The target is an HTH hxlR-type domain-containing protein from Actinomycetes.

Target sequence: MAARGGCKAVVADKWSMRVVSDLGAGPRRFTDLKRGLEGISQRMLTVTLRSLERDGIVTRTVLQVMPPNVTYELTPMGTAMLEAATPLLRWSTDYLPRITEARADYDARPGD

Starting nanobody sequence: QVQLQESGGGLVQAGGSLRLSCVASGRTFSTDYDVWFRQAPGKERKFVAAILAKFTDYAESVKGRFTISRDNAKNTVHLQMNSLKPEDTAVYYCHSLDLSTFRFYWGKGTQVTVSS

Backbone model:
């Protein structure tokens, strides 16, 4: 899995950026993440977290108490990835009125 | 469906402070890119401040005076506006971008008037 677009794959994945964004506010337990991510199944969250952990974007910490306490948090790489998205988001909000006008013009065209 | 509702606007004298709030229903803010815009009479809607998780961004004209924050427990985004100037007079709009779908949501706006 040494794809050239590793960062693009994470950004393009439906749930990966939402998980990363939620963890940007601090460490979370699995149940906290599931509650905050409307519509995610337990299986999908599990798969997403494993993928992010494998990529070094998220770290999983187990506190040795009874019962064991497991939390997830962003690594420095994960934090840097989230920060790197902000200029693109700023661009999209700056151009939103023009995008809206362009969509309206396109949709007003005679179509199929 | 998703609804955003702003509050906290009003009339204030120059040098004063206001705290705006935006409450979401139908979804949570915790994974969103949340933005405050403002629109002065006869002008285009302009970016004021944004928050993504712990990262914040500000228009140059408001840096040091305005602070954006998010209270996930209350599903609310705030804009603390200090040292207000007459040029801050505008309708302030809450805007939210869903990172997973790239759908946009807008509030109806709240008026802020700063008198000299």
């Amino acid at each position: 899995m040494a794809a050239r677009g590793g960062c693009k794959a994470v950004v393009a994945d439906k749930w990966s950026m939402r998980v990363v964004s939620d963890l940007g506010a601090g460490p979370r337990r699995f149940t906290d993440l599931k509650r905050g991510l409307e519509g995610i199944s337990q299986r999908m969250l599990t798969v997403t977290l494993r993928s992010l952990e494998r990529d070094g974007i998220v770290t999983r910490t187990v506190l040795q108490v009874m019962p064991p306490n497991v939390t997830y948090e962003l690594t420095p790489m994960g934090t840097a990835m989230l920060e790197a998205a902000t200029p693109l988001l700023r661009w999209s909000t700056d151009y939103l009125p023009r995008i809206t006008e362009a969509r309206a013009d396109y949709d007003a065209r005679p179509g199929d | 469906q998703v609804q955003l509702q702003e509050s906290g606007g009003g009339l204030v004298q120059a040098g004063g402070s206001l705290r705006l709030s935006c409450v979401a229903s139908g979804r949570t803010f915790s994974t969103d890119y949340d933005v405050w815009f403002r629109q002065a009479p006869g002008k285009e809607r302009k970016f004021v401040a944004a928050i993504l998780a712990k990262f914040t961004d500000y228009a140059e004209s408001v840096k040091g005076r305005f602070t954006i924050s998010r209270d996930n427990a209350k599903n609310t985004v705030h804009l603390q506006m200090n040292s207000l100037k007459p040029e801050d007079t505008a309708v302030y709009y809450c805007h939210s971008l869903d990172l997973s779908t790239f759908r946009f949501y807008w509030g109806k706006g709240t008026q802020v008037t700063v008198s000299s």

Every structure and effect on binding described here is computed, a presumably sensible estimate rather than a measurement.

## Mutant 1: Thr31Arg

The starting design has no reliable placement on the target, so its Thr31, in CDR1, has no known partners. What does a long, positively charged arginine do here?

Result: The mutant is a poorer predicted binder, and the starting design remains the current lead. Its placement is still uncertain, so no contacts explain the drop.

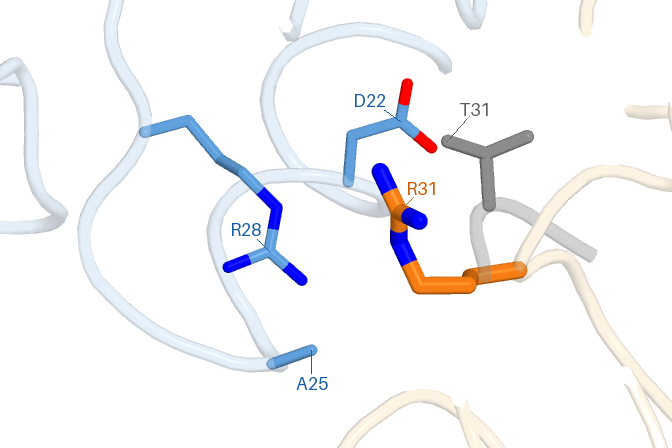
Thr31Arg, with the old binder laid onto the new pose, shows the old side chain in gray, the new in orange, and target Asp22, Ala25 and Arg28 in blue. Throughout, dashed lines are the polar contacts of just the one model drawn; the description keeps to bonds found in a majority of the models.

## Mutant 2: Leu52Phe and Tyr58Phe

Binder Leu52 and Tyr58, in CDR2, likewise have no dependable contacts. What if both become phenylalanine, one gaining a ring and the other losing a hydroxyl?

Result: The pair makes a poorer predicted binder and is dropped. The nanobody still finds no settled position, and the effects of the two replacements cannot be separated.

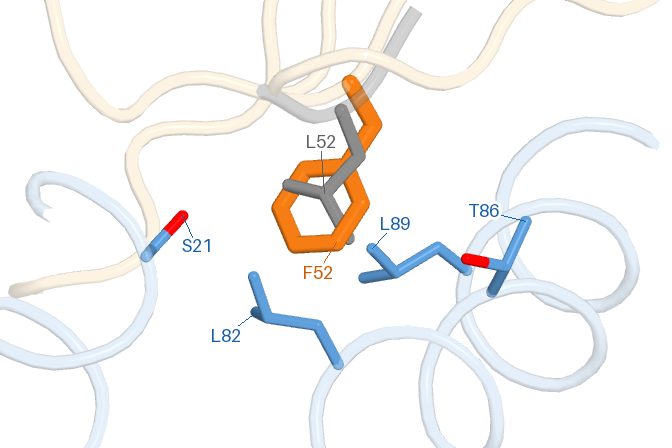
Leu52Phe is shown with target Ser21, Leu82, Thr86 and Leu89.

## Mutant 3: Phe55Tyr and Ser100Gln

No partners can yet be assigned to binder Phe55 in CDR2 or Ser100 in CDR3. How does the design fare with a hydroxyl on the first and a longer polar side chain at the second?

Result: It is again a poorer predicted binder than the start, which stays the current lead. Without a trustworthy pose, the cause is unknown.

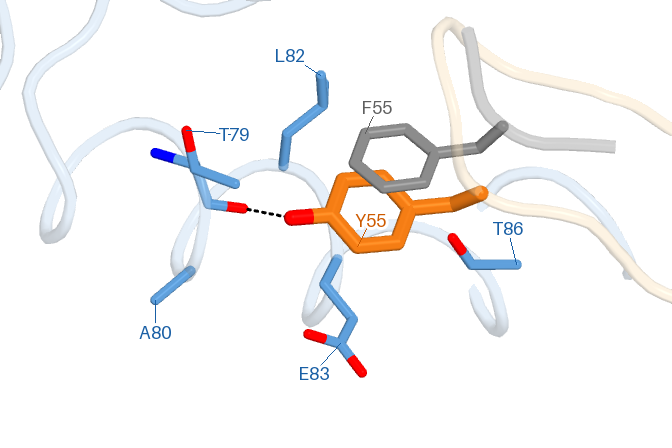
Phe55Tyr appears with target Thr79, Leu82, Glu83 and Thr86.

## Mutant 4: Thr28Asn

Binder Thr28 lies in CDR1, also without established contacts. What comes of trading its branched side chain for asparagine's amide?

Result: This is a better predicted binder and becomes the current lead. A definite pose emerges, in which Asn28 makes a backbone hydrogen bond to target Glu38. Since threonine has the same backbone atoms, asparagine may help indirectly, by letting the loop take a suitable shape.

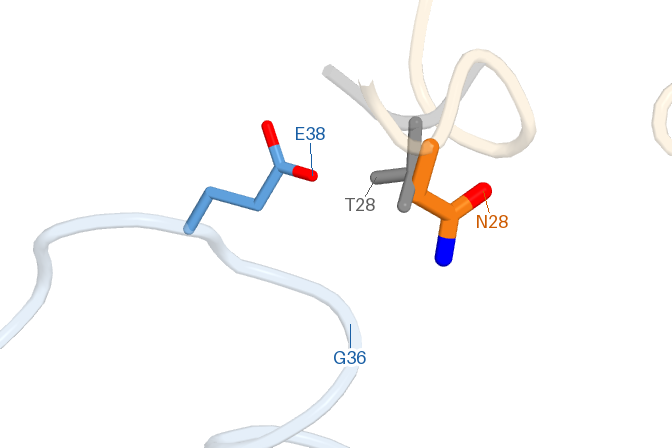
Thr28Asn is shown beside target Gly36 and Glu38.

## Mutant 5: Tyr58Ala and Leu97Phe

In the current lead, Tyr58 has no consistent contact with the target, while Leu97 in CDR3 grazes target Leu89, Ser92 and Thr93. What happens when the first shrinks and the second grows?

Result: The mutant is a far poorer predicted binder and is discarded. The pose becomes uncertain again. Phenylalanine might crowd the target helix, or Tyr58 might support the nanobody's own fold; either replacement could be responsible.

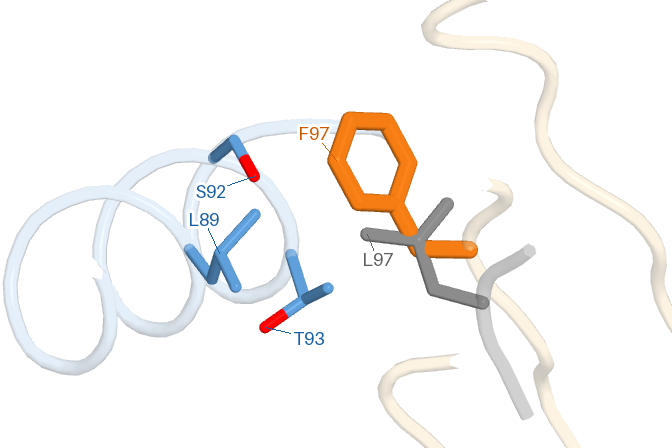
Leu97Phe is drawn with target Leu89, Ser92 and Thr93.

## Mutant 6: Phe104His

Binder Phe104, in CDR3, rests against target Leu96. How does a smaller, more polar ring compare?

Result: Histidine gives a better predicted binder and is carried forward. It keeps the contact with target Leu96 and adds Thr93, while binder Leu97 now settles against target Leu89. A polar ring plausibly suits this stretch of helix, where hydroxyl groups sit beside leucines.

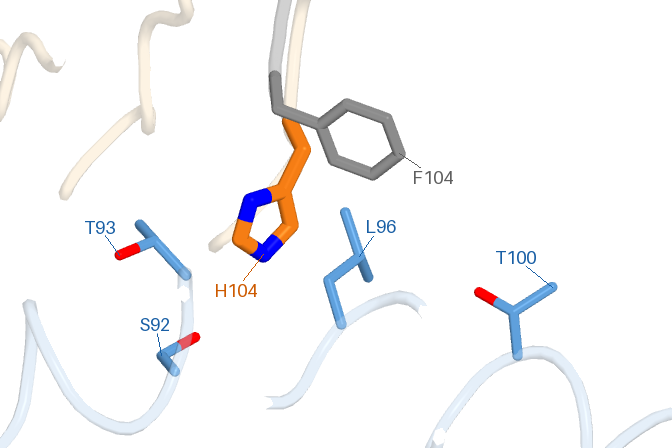
Phe104His appears with target Ser92, Thr93, Leu96 and Thr100.

## Mutant 7: Leu99His

Binder Leu99, also in CDR3, lies against target Met17 and Leu89. What does histidine do in this setting?

Result: Here it yields a poorer predicted binder, so leucine stays. His99 touches target Ser21 in place of those two partners, and binder Ser100 loses its hydrogen bond to the backbone of target Lys14. The oily patch formed by methionine and leucine probably needs a nonpolar partner.

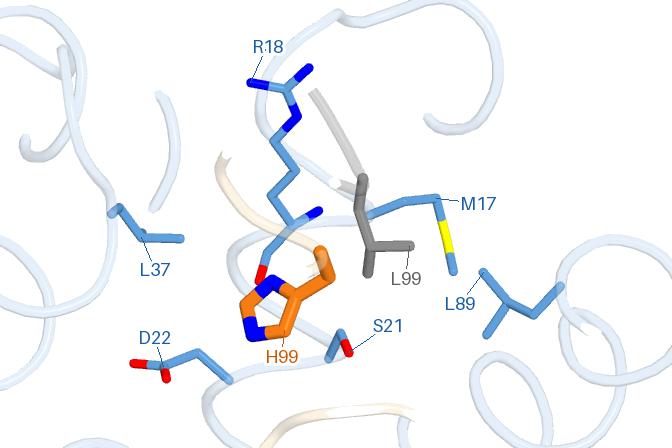
Leu99His is shown among target Met17, Arg18, Ser21 and Leu89.

## Mutant 8: Tyr33Gln

The ring of binder Tyr33, in CDR1, contacts target Leu89, Arg90 and Thr93. What follows when flexible, polar glutamine takes its place?

Result: A far poorer predicted binder results, and the current lead is unchanged. The nanobody can no longer be placed reliably, which suggests that tyrosine's broad contact with the helix anchors it.

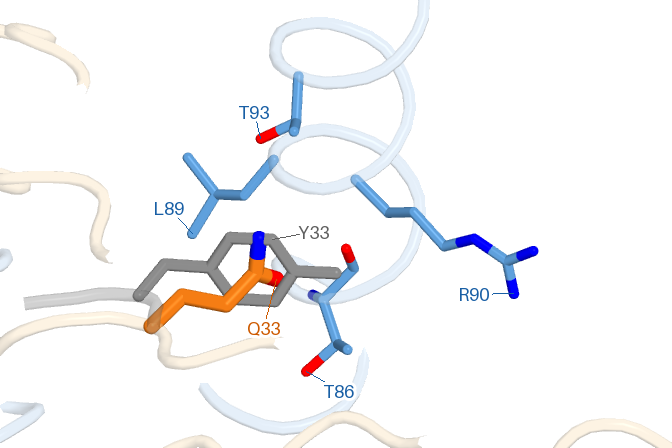
Tyr33Gln is drawn with target Thr86, Leu89, Arg90 and Thr93.

## Mutant 9: Tyr33Asp

Among the target residues touching binder Tyr33, Arg90 is positively charged. How does negatively charged aspartate fare at position 33?

Result: This too is a much poorer predicted binder and is set aside. No dependable pose remains. Aspartate is probably too short and polar to cover the surface tyrosine covers, whatever attraction its charge offers.

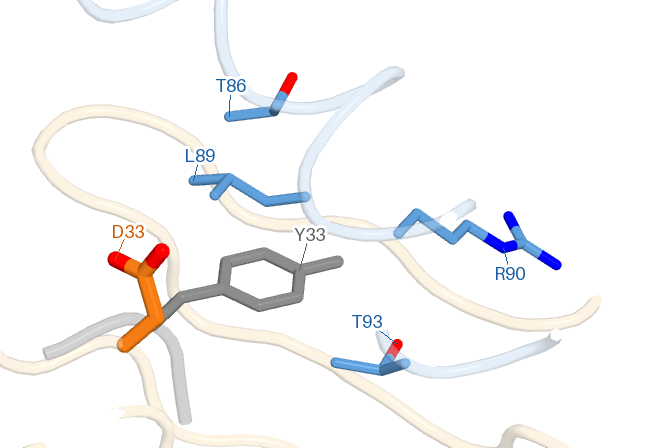
Tyr33Asp, laid onto the earlier design's pose, is shown with target Thr86, Leu89, Arg90 and Thr93.

## Mutant 10: Phe55Ile and Ser100Gly

Binder Phe55 leans on target Thr79, Leu82 and Glu83. Binder Ser100 touches target Arg18 and hydrogen-bonds to the backbone of target Lys14. What is the effect of making both smaller?

Result: The double mutant is a better predicted binder and takes over as the current lead. Ile55 retains target Leu82 and Glu83, Gly100 only brushes target Lys14 and Arg18, and binder Thr31 loses a hydrogen bond to that arginine. These losses do not explain the gain. Isoleucine may fit more easily, or glycine may relax CDR3, but neither is tested alone.

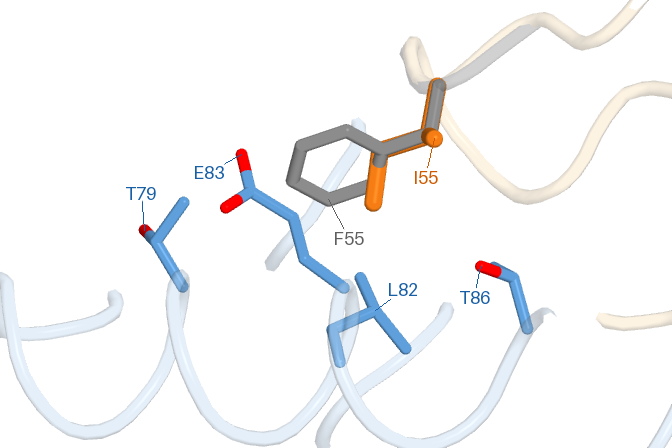
Phe55Ile appears with target Thr79, Leu82, Glu83 and Thr86.

## Mutant 11: Asp34Thr

Binder Asp34, in CDR1, makes no lasting contact with the target. What, if anything, changes with neutral threonine?

Result: The design is a better predicted binder, and the replacement is kept. Thr34 has no stable target partner either, but binder Thr31, Val35 and Phe37 gain contacts with target Ser21, Thr93 and Asp94, respectively. Binder Arg27 no longer sits close to the like charge of target Arg18, though binder Leu52 loses target Thr86. The benefit seems indirect, perhaps a shift in how the nanobody sits.

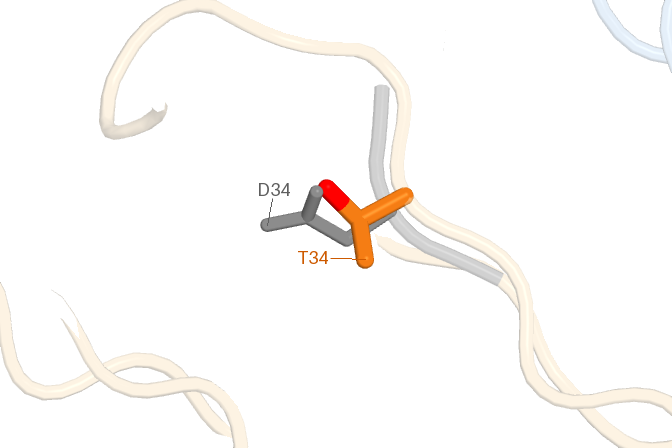
Asp34Thr is shown with no target residue near enough to draw.

## Mutant 12: Tyr33Glu

In the current lead, Tyr33 still lies across target Leu89, Arg90 and Thr93. What does glutamate, which reaches farther than aspartate, do here?

Result: It makes a far poorer predicted binder, so tyrosine stays. Glu33 touches only target Leu89 and forms no salt bridge with Arg90. Binder Leu52 regains target Thr86, but binder Val35 and Phe37 lose their new contacts, and binder Arg45 loses its hydrogen bond to the backbone of target Thr93. Tyrosine apparently helps hold these neighbors against the helix.

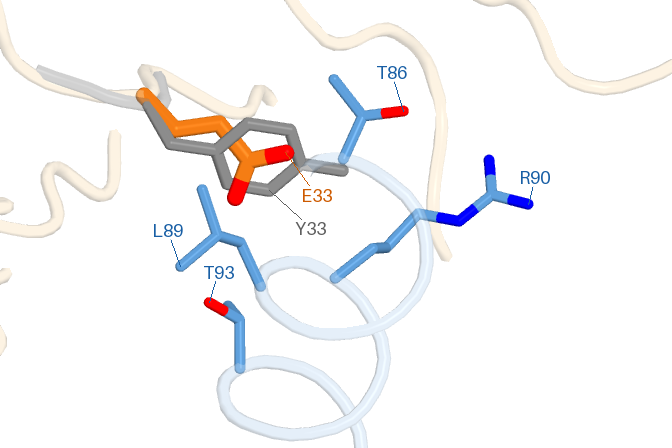
Tyr33Glu is drawn beside target Thr86, Leu89, Arg90 and Thr93.

## Mutant 13: Ala53Tyr

Binder Ala53, in CDR2, sits against target Gly24. What happens when its methyl group gives way to a large aromatic side chain?

Result: The mutant is a much poorer predicted binder and is not kept. Tyr53 reaches target Gly24, Ala25 and Leu82, but binder Thr31, Phe37 and Arg45 lose contact with target Arg18, Asp94 and Pro97, respectively. The added bulk likely props the two proteins apart elsewhere.

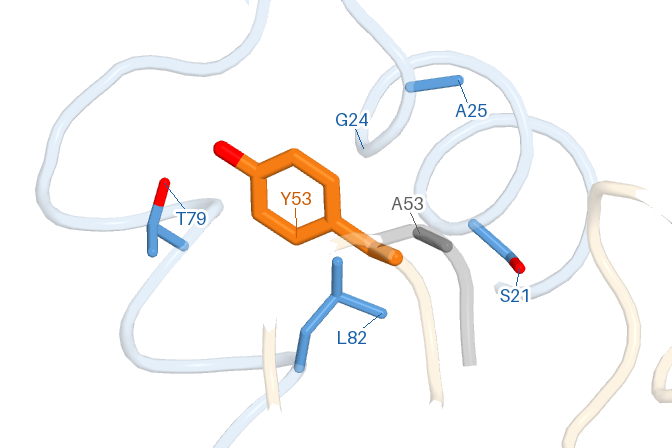
Ala53Tyr appears among target Ser21, Gly24, Ala25 and Leu82.

## Mutant 14: Thr31Leu and Tyr33Ile

Binder Thr31 touches target Arg18, Ser21 and Asp22, with a backbone hydrogen bond to Ser21, while binder Tyr33 covers target Leu89, Arg90 and Thr93. How do two aliphatic side chains compare?

Result: Together they give a far poorer predicted binder, and the current lead stands. Leu31 keeps the hydrogen bond but exchanges target Arg18 for Leu37. Ile33 loses target Thr93, and binder Leu52 picks up target Thr86. Losing tyrosine is a plausible cause, though leucine in a polar patch may contribute.

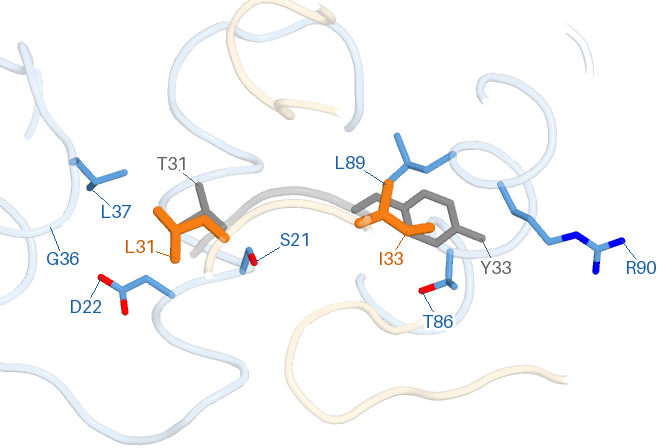
Thr31Leu and Tyr33Ile are shown with target Ser21, Asp22, Leu37, Leu89 and Arg90.

## Mutant 15: Tyr33Phe and Gly100Asn

Binder Tyr33 meets target Leu89, Arg90 and Thr93, and binder Gly100 skims target Lys14 and Arg18. What if the first sheds its hydroxyl and the second gains an amide side chain?

Result: This is a far poorer predicted binder, and neither replacement is retained. Phe33 keeps tyrosine's partners and adds target Thr86, Asn100 rests on target Lys14 and Arg18, and binder Thr31 regains its hydrogen bond to that arginine. The contacts do not account for the drop. The hydroxyl, glycine's flexibility or both may matter.

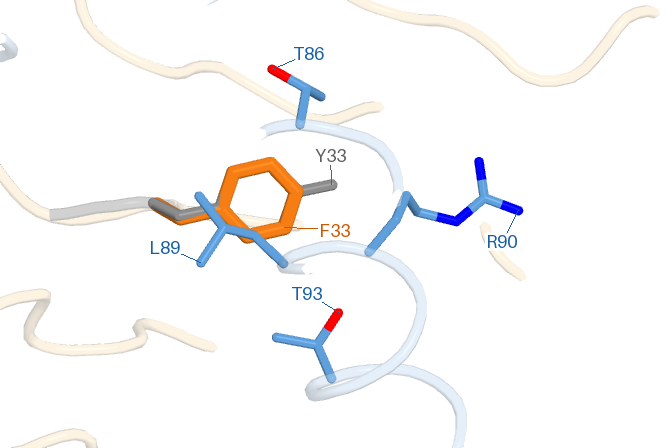
Tyr33Phe is drawn with target Thr86, Leu89, Arg90 and Thr93.

## Mutant 16: Ile55Tyr

Binder Ile55 contacts target Leu82 and Glu83. How does tyrosine serve in its place?

Result: Tyrosine makes a poorer predicted binder, so isoleucine remains. The partners are the same and offer no explanation, though a compact side chain may fit this surface more comfortably.

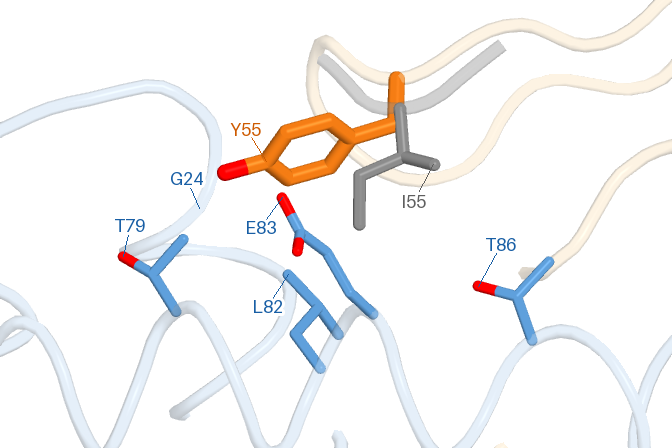
Ile55Tyr appears with target Thr79, Leu82, Glu83 and Thr86.

## What the target wants

The best design is mutant 11, which carries Thr28Asn, Asp34Thr, Phe55Ile, Ser100Gly and Phe104His. It is a far better predicted binder than the start, with a confidently modelled interface.

Final sequence: QVQLQESGGGLVQAGGSLRLSCVASGRNFSTDYTVWFRQAPGKERKFVAAILAKITDYAESVKGRFTISRDNAKNTVHLQMNSLKPEDTAVYYCHSLDLGTFRHYWGKGTQVTVSS

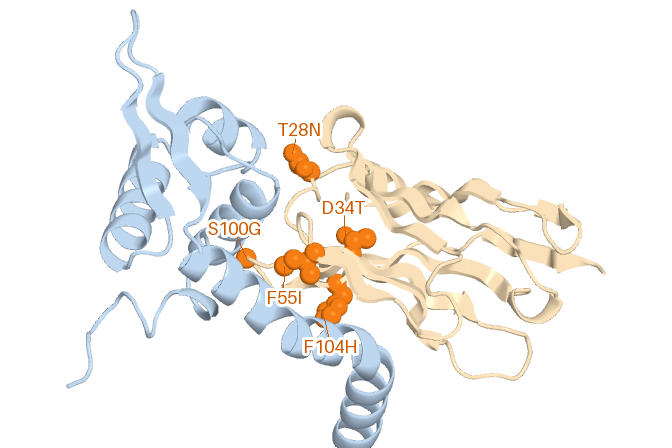
The whole final complex shows the target in pale blue and the binder in pale orange, with side chains that differ from the start as orange spheres.

The predictions favor a binder that covers the target's helical surface from Leu89 to Pro97. Binder Tyr33 appears central, with nonpolar Leu97 and Leu99 against target Leu89 and the polar ring of His104 hydrogen-bonding to target Ser92. Binder Asp57 forms a salt bridge with target Arg90, and framework residues Phe37, Arg45, Phe47 and Trp106 extend the interface, though none of these is varied.

Elsewhere on the binder, the predictions favor asparagine at 28, neutral threonine at 34, small alanine at 53 opposite target Gly24, and isoleucine at 55 together with glycine at 100. They disfavor an amide or acid in place of Tyr33, a bulky ring at 53 and polar histidine at 99. Extra contacts alone do not make a better predicted binder, so each replacement is best judged across the whole interface.